# A nanobody against a Mytilus C1q domain-containing protein

The surface this nanobody covers is part strand and part loop. The target, a C1q domain-containing protein from the mussel Mytilus, presents aromatic and small polar side chains on its strands, beside loops rich in proline and glycine. All structures and binding effects described here are computed, and would need experiments to confirm them.

Target sequence: MYFVVIFLVSLGGIYSEECNSPSIIQQMKTEVDFLSKRLTALQGKLSSCEAEPSTSAYTAFTATLSSNDVTLSKGEIVKYSRVLTNIGNCYDSATGVFTVKTSGIYSVSVSMMTPPDMSSHLILTKNGQNLVWLYTGGPYHMASQTVHVALKGGDKLSVQQNSGTQLHAYYNLFTAALIKPGTFKNN

Starting nanobody: EVQLQASGGGLVQAGGSLRLSCAASGSNGTIKHMAWYRQSPGKERELVAKSGPGWTYYADSVKGRFTISNDAAKNTVDLQMNSLKPEDTAVYYCNAFVFTIVNGEPDSDHVWGQGTQVTVSS

The two are predicted to dock like this:
């Protein structure tokens, strides 16, 4: 009886000292405090991620021609006057120019149709530099081009008439959207 | 540079037939399609017919009476005009829509032939 009691007290003392050691408890308290501060910091970061981004981070426009066929000379910018969407106010329907405010990767698309007695050759341009071309020569034929390009603030996109005379009404579209904000390089 | 030579105009009685021919020559450019236009006095130039790879188009006023044909091997476009009416009296112009390469990039324009007079008497 006495030997078993002494033995159990001795073992309990060893376990008790390890679990109740001021250095182990203080180390655990220090670790909990550190992790608690990290958790609070991460919760703060998460809350700022869930906050609505500024309106400058959202950019999208879609514009079409309207009810009338549009006659254009060589070098003339197509003025898409029927604005469906202009989030971020980067597209100016009076000039036909999309001006980049937020640098990033953009998706840009142009669709065209010509009336049966006409043909047109269009150019999507950036700051006067030719990116892609569109052509229709058949009766009511449609063409479309889509590009993904890195753009920087101040860049200007427009669609120019290269040749031909007319575009057919509602069936002509110019659109762009910011996919990802940031600084990127084209090839 | 692409040049167009039109021929085959003249005077014909109403209900008669006439064939216009247009030949393209020159080495600078690719013809994407060819067309016939006409212009009556005091009116704007109007499309009569056009033809490209696998397609044709006719103005409503000539549909069923006129036939456009294209010979890509000869670079020619012909207009067969049947059942001619006095209203078909005009100067007829051949046209080609031509692509060129300028500084490594595509460019395009319409090329016009000389007019040929077609007169349909009643």
């Amino acid at each position: 009886m006495y030997f078993v009691v002494i033995f159990l007290v001795s073992l309990g003392g060893i376990y008790s000292e390890e679990c109740n050691s001021p250095s182990i408890i203080q180390q655990m308290k220090t670790e909990v405090d550190f992790l608690s501060k990290r958790l609070t910091a991460l919760q703060g970061k998460l809350s700022s991620c869930e906050a609505e981004p500024s309106t400058s981070a959202y950019t999208a426009f879609t514009a079409t021609l309207s009810s009338n066929d549009v006659t254009l000379s060589k070098g003339e910018i197509v003025k898409y006057s029927r604005v469906l969407t202009n989030i971020g106010n980067c597209y100016d329907s009076a000039t036909g120019v999309f001006t980049v405010k937020t640098s990033g990767i953009y998706s840009v698309s142009v669709s065209m149709m010509t009336p049966p007695d006409m043909s047109s050759h269009l150019i999507l341009t950036k700051n006067g530099q030719n990116l892609v071309w569109l052509y229709t020569g058949g009766p009511y034929h449609m063409a479309s081009q889509t590009v993904h390009v890195a753009l920087k603030g101040g860049d200007k996109l427009s669609v120019q008439q290269n040749s031909g005379t007319q575009l057919h009404a509602y069936y002509n579209l110019f659109t762009a959207a910011l996919i990802k904000p940031g600084t990127f390089k084209n090839n | 540079e692409v040049q167009l030579q039109a021929s085959g105009g003249g005077l014909v009685q109403a209900g008669g037939s006439l064939r216009l021919s247009c030949a393209a020559s020159g080495s600078n450019g690719t013809i994407k399609h060819m067309a016939w236009y006409r212009q009556s006095p005091g009116k704007e130039r109007e499309l009569v017919a056009k033809s490209g790879p696998g397609w044709t188009y006719y103005a409503d006023s000539v549909k069923g009476r006129f036939t456009i044909s294209n010979d890509a091997a000869k670079n020619t476009v012909d207009l067969q005009m049947n059942s001619l009416k006095p209203e078909d009296t005009a100067v007829y112009y051949c046209n080609a829509f031509v692509f060129t390469i300028v500084n490594g990039e595509p460019d395009s324009d319409h090329v016009w032939g000389q007019g040929t007079q077609v007169t349909v008497s009643s």

Residues are numbered sequentially along each chain, with no antibody numbering scheme. Each round makes one change to the binder and compares it with the reference, the best design so far.

## CDR3 and the target's strands

Round 1. Were the binder to take on H110F, the predicted result would be improved binding. In the third binding loop, CDR3, the histidine hydrogen-bonds to target S119, while phenylalanine lies against target G164. Glycine leaves its backbone exposed, which may suit a flat, nonpolar ring well enough to repay the lost bond. H110F joins the reference.

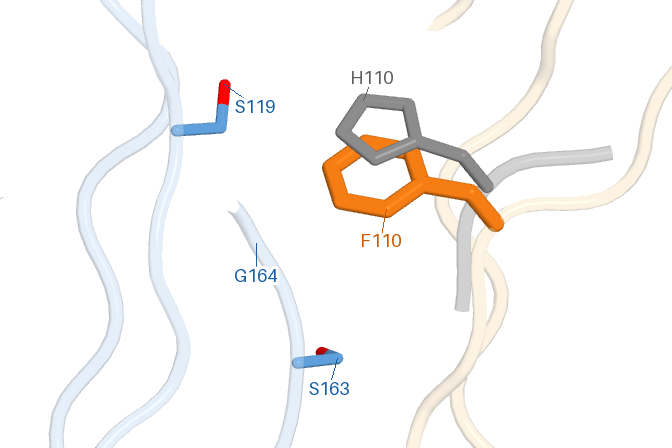
H110F near target S119, S163 and G164, with the old side chain gray, the new one orange and target residues blue. Dashes in these pictures mark polar contacts in a single prediction; the text goes by what most predictions agree on, which may be fewer bonds.

Round 2. In the E105H variant, the modelled interaction is greatly weakened. This CDR3 glutamate hydrogen-bonds to target N130 and rests on target W133. With histidine, no reliable binding arrangement emerges, so we can only infer that the ring substitutes poorly for a flexible acidic side chain. E105 stays.

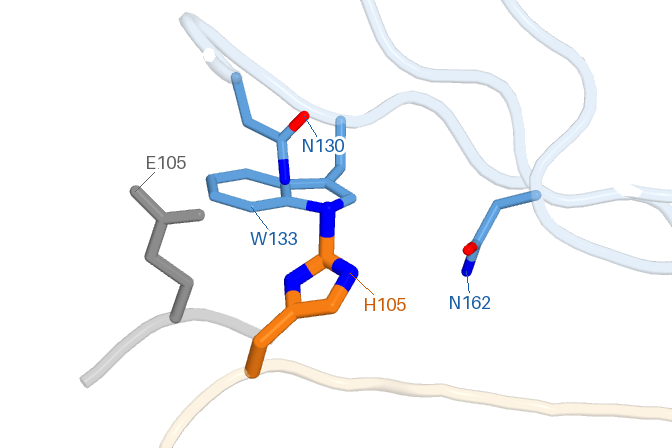
E105H with target N130, W133 and N162.

Round 3. If we introduce S108L, also in CDR3, we expect tighter binding. Serine hydrogen-bonds to target H121, N162 and S163. Leucine keeps a bond to S163 through its backbone and fits against target H121 and Y135.

The neighbors adjust: binder F99 leaves those two rings and D107 loses its salt bridge to target K74, while binder H33, F97 and D109 gain contact with target G137, S119 and S163, respectively. Covering the rings with leucine plausibly outweighs the losses. S108L is carried forward.

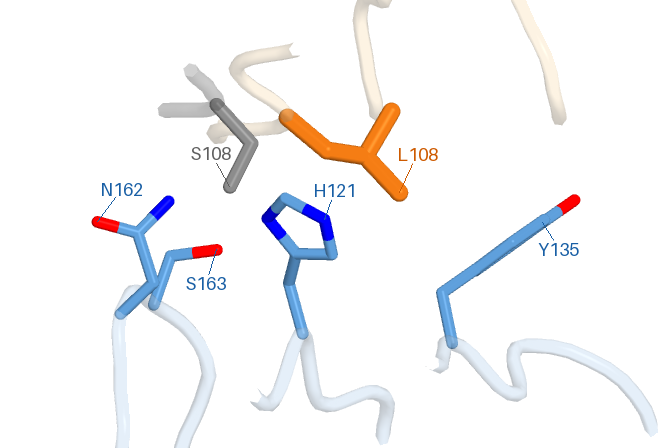
S108L among target H121, Y135, N162 and S163.

## Around target P116 and Y135

Round 4. Predicted binding after K50N falls sharply. The CDR2 lysine hydrogen-bonds to the backbone of target P116, M118 and G137 and lies along target D117, whereas asparagine merely grazes G137. Lysine's amine can serve several backbone carbonyls at once, and the shorter, neutral amide probably cannot reach them. K50 stays.

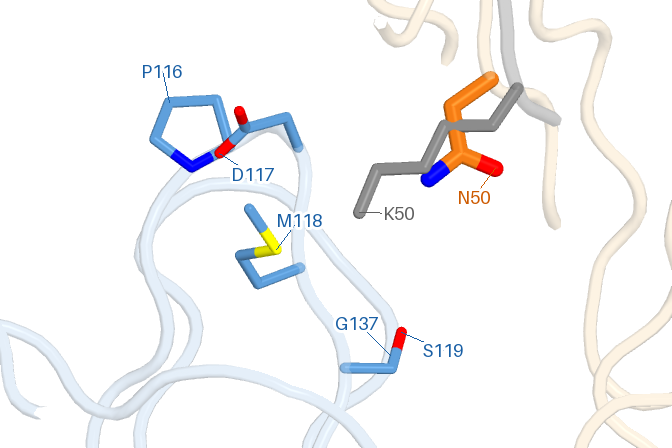
K50N with target P116, D117, M118, S119 and G137.

Round 5. Computed affinity after K32R is essentially unchanged. Both residues at this CDR1 position lean on target Y135, and the two long, positive side chains seem interchangeable here. The reference keeps K32.

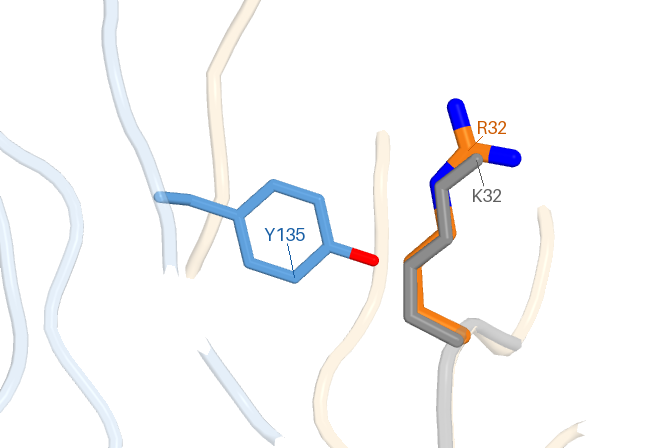
K32R beside target Y135.

Round 6. Were the binder to take on L108V, we would expect a loss of binding. Valine retains leucine's contacts with target H121 and Y135 and the backbone bond to S163, although binder K50 loses touch with target D117. The local contacts do not explain the drop, but the shorter side chain may fill the space less well. L108 stays.

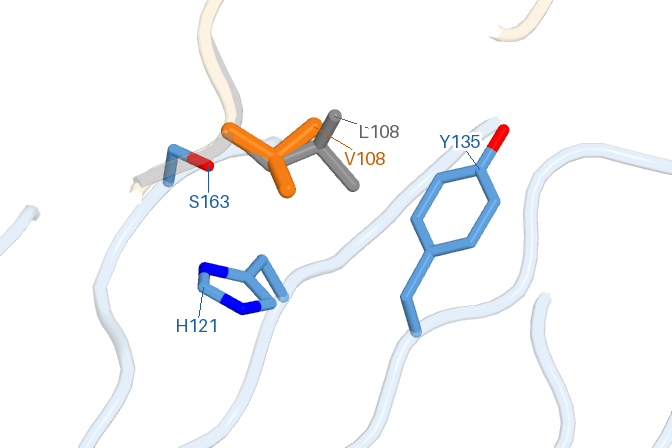
L108V with target H121, Y135 and S163.

Round 7. In the Y57S variant, the predicted interaction is much weaker. The CDR2 tyrosine spreads across target P116, D117 and P139. Serine offers only a hydrogen bond to D117, and binder K50 loses its bond to the P116 backbone. Aromatic rings stack well on prolines, and a small polar group probably cannot replace that surface. Y57 stays.

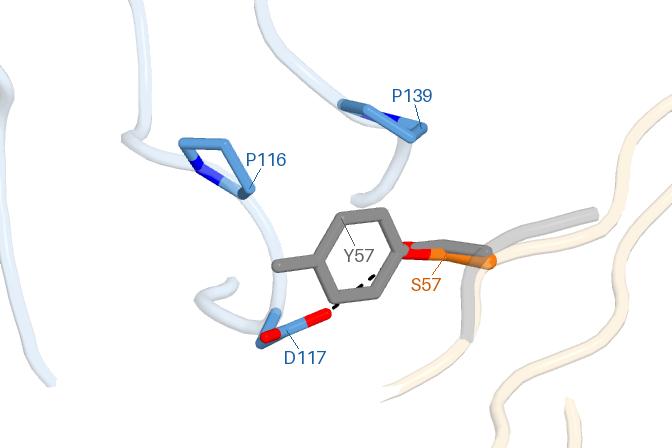
Y57S with target P116, D117 and P139.

## Target W133, S119 and the glycine-rich loop

Round 8. If we introduce E105L, the prediction is far looser binding. Glutamate touches target N130 and W133, but the leucine variant cannot be placed with confidence. Leucine has no side-chain group to bond with N130. Together with histidine, it suggests that this position needs glutamate's particular reach and polarity, so E105 remains.

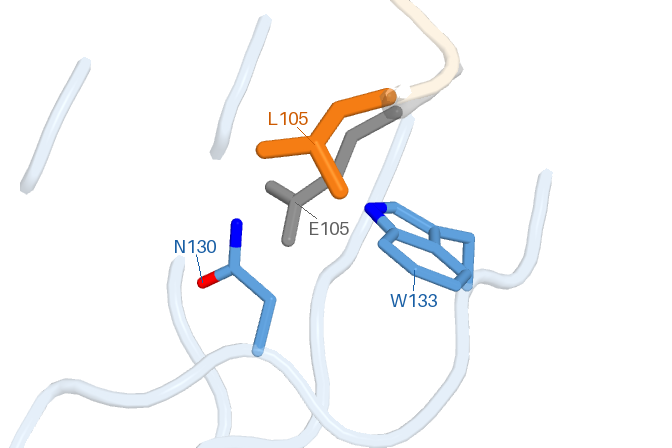
E105L laid onto the earlier design's pose, with target N130 and W133.

Round 9. Modelled binding after H33Y is greatly reduced. In the reference, this CDR1 histidine hydrogen-bonds to target S119 and touches target G137. Tyrosine keeps both interactions and presses further on S119, so the contacts give no clear explanation. The larger ring may be awkward to accommodate. H33 stays.

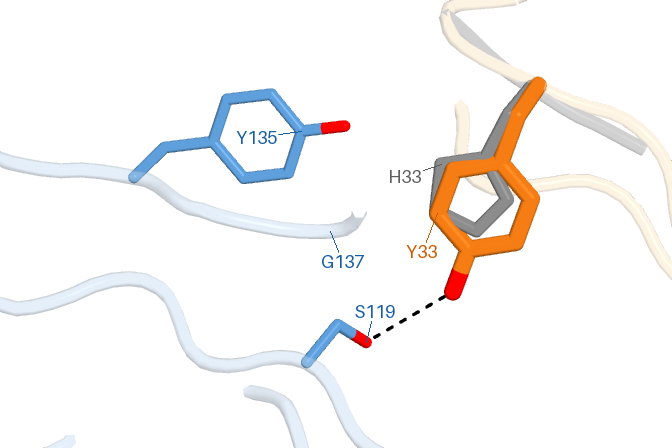
H33Y near target S119, Y135 and G137.

Round 10. Expected affinity after W55S drops steeply. The CDR2 tryptophan covers target G137, G138, P139 and H141, and with serine no dependable pose is found. A broad ring is a natural partner for exposed glycine backbone and proline, which serine is presumably too small to cover. W55 stays.

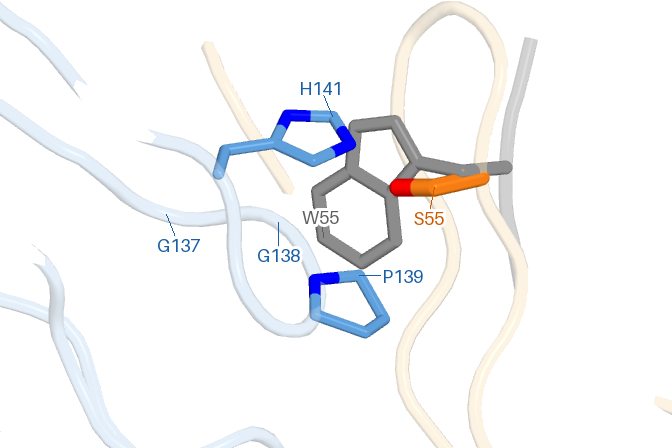
W55S laid onto the earlier design's pose, with target G137, G138, P139 and H141.

Round 11. Were the binder to take on F97K, the computed result would be a large loss of binding. This CDR3 phenylalanine sits against target S119 and Y135, while the lysine variant yields no trustworthy complex. Losing the ring and bringing a charge into a packed region could both contribute. F97 stays.

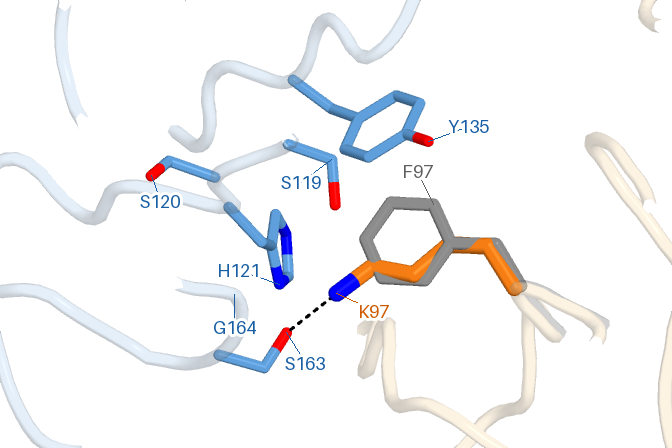
F97K with target S119, S120, H121, Y135, S163 and G164.

Round 12. In the F97T variant, the predicted interaction is weakened. Threonine still meets target Y135 but no longer reaches S119. Binder H33 and F110 gain contact with target Y135 and S163, respectively, yet H33 loses its bond to S119, and binder K50 lets go of target P116 and D117. The ring may therefore support its neighbors too, with a small neutral substitute less disruptive than lysine. F97 remains.

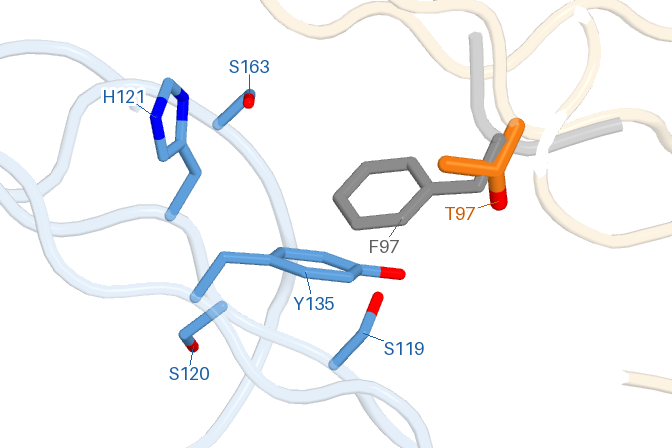
F97T with target S119, S120, H121, Y135 and S163.

Round 13. If we introduce P106A, we expect much looser binding. Both residues touch target W133, and alanine even adds a backbone hydrogen bond to it. However, binder E105 slips off W133, and binder H33 shifts from target G137 to Y135. Proline restricts its backbone, so it may hold this stretch of CDR3 in shape. P106 stays.

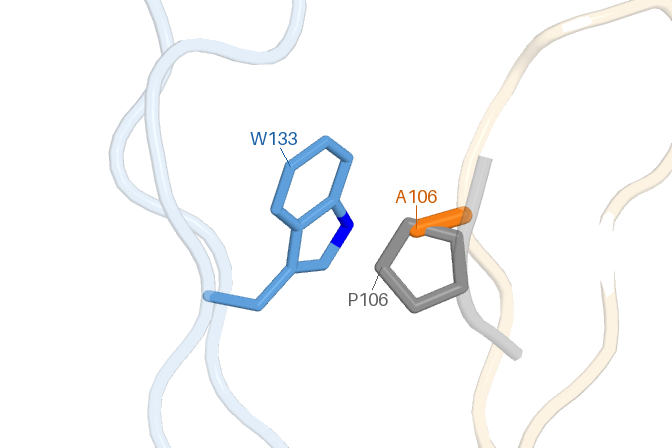
P106A beside target W133.

Round 14. Predicted binding after Y57K is far poorer. Tyrosine covers target P116, D117 and P139, whereas lysine leaves the complex without a convincing pose. A positive charge near D117 might look attractive, but both this round and the serine variant point to a need for the ring. Y57 remains.

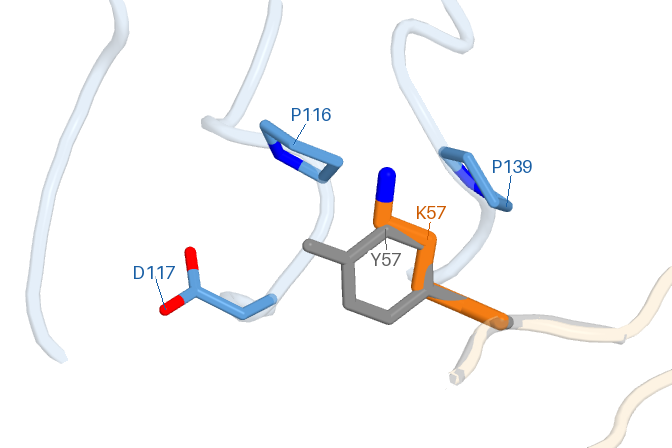
Y57K laid onto the earlier design's pose, with target P116, D117 and P139.

## CDR1 beside target Y135

Round 15. Computed affinity after H33E is improved. Glutamate preserves histidine's hydrogen bond to target S119 and trades the G137 contact for a bond to, and packing against, target Y135. Binder K50 gains a bond to S119, and binder F97 touches target S163 as D109 leaves it. A slender carboxylate that accepts bonds from both hydroxyls seems to fit better than either histidine or tyrosine. H33E joins the reference.

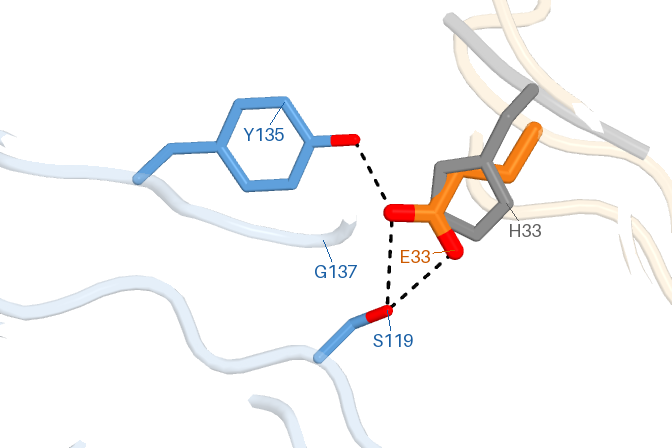
H33E with target S119, Y135 and G137.

Round 16. Were the binder to take on K32W, the predicted result would be stronger binding. Tryptophan rests on target Y135, as lysine does, so no new partner accounts for the gain. Its broad face may cover the tyrosine better than lysine or arginine can. K32W is carried forward.

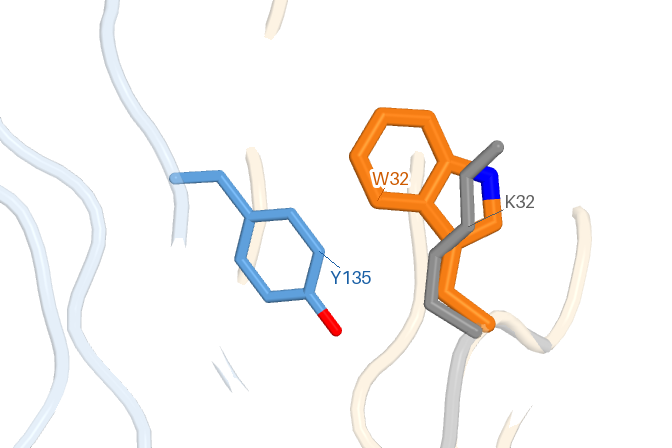
K32W beside target Y135.

## The interface as a whole

The best design carries K32W+E33 in CDR1, the latter from H33E, and S108L+H110F in CDR3. It is predicted to bind far better than the starting nanobody, with a confidently modelled interface.

Final nanobody: EVQLQASGGGLVQAGGSLRLSCAASGSNGTIWEMAWYRQSPGKERELVAKSGPGWTYYADSVKGRFTISNDAAKNTVDLQMNSLKPEDTAVYYCNAFVFTIVNGEPDLDFVWGQGTQVTVSS

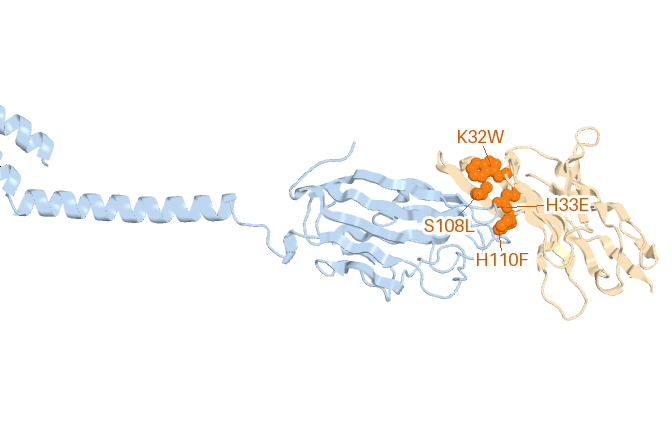
The final complex, with the target pale blue, the binder pale orange and side chains that differ from the start as orange spheres.

The predictions favor surrounding target Y135 with aromatic rings at binder positions 32 and 97, leucine at 108, and glutamate at 33 to link it with target S119. They also favor rings over the target's glycines and prolines, supplied by binder W55, Y57 and F110. Binder K50 provides a long hydrogen-bond donor to the loop backbone, while binder E105 and P106 meet the strand bearing target N130 and W133.

The changes to avoid, on these predictions, are shrinking residues 50, 55, 57, 97 or 108, putting lysine at 57 or 97, tyrosine at 33, histidine or leucine at 105, and alanine at 106. An extra hydrogen bond appears to be a poor trade when it costs a well-placed ring.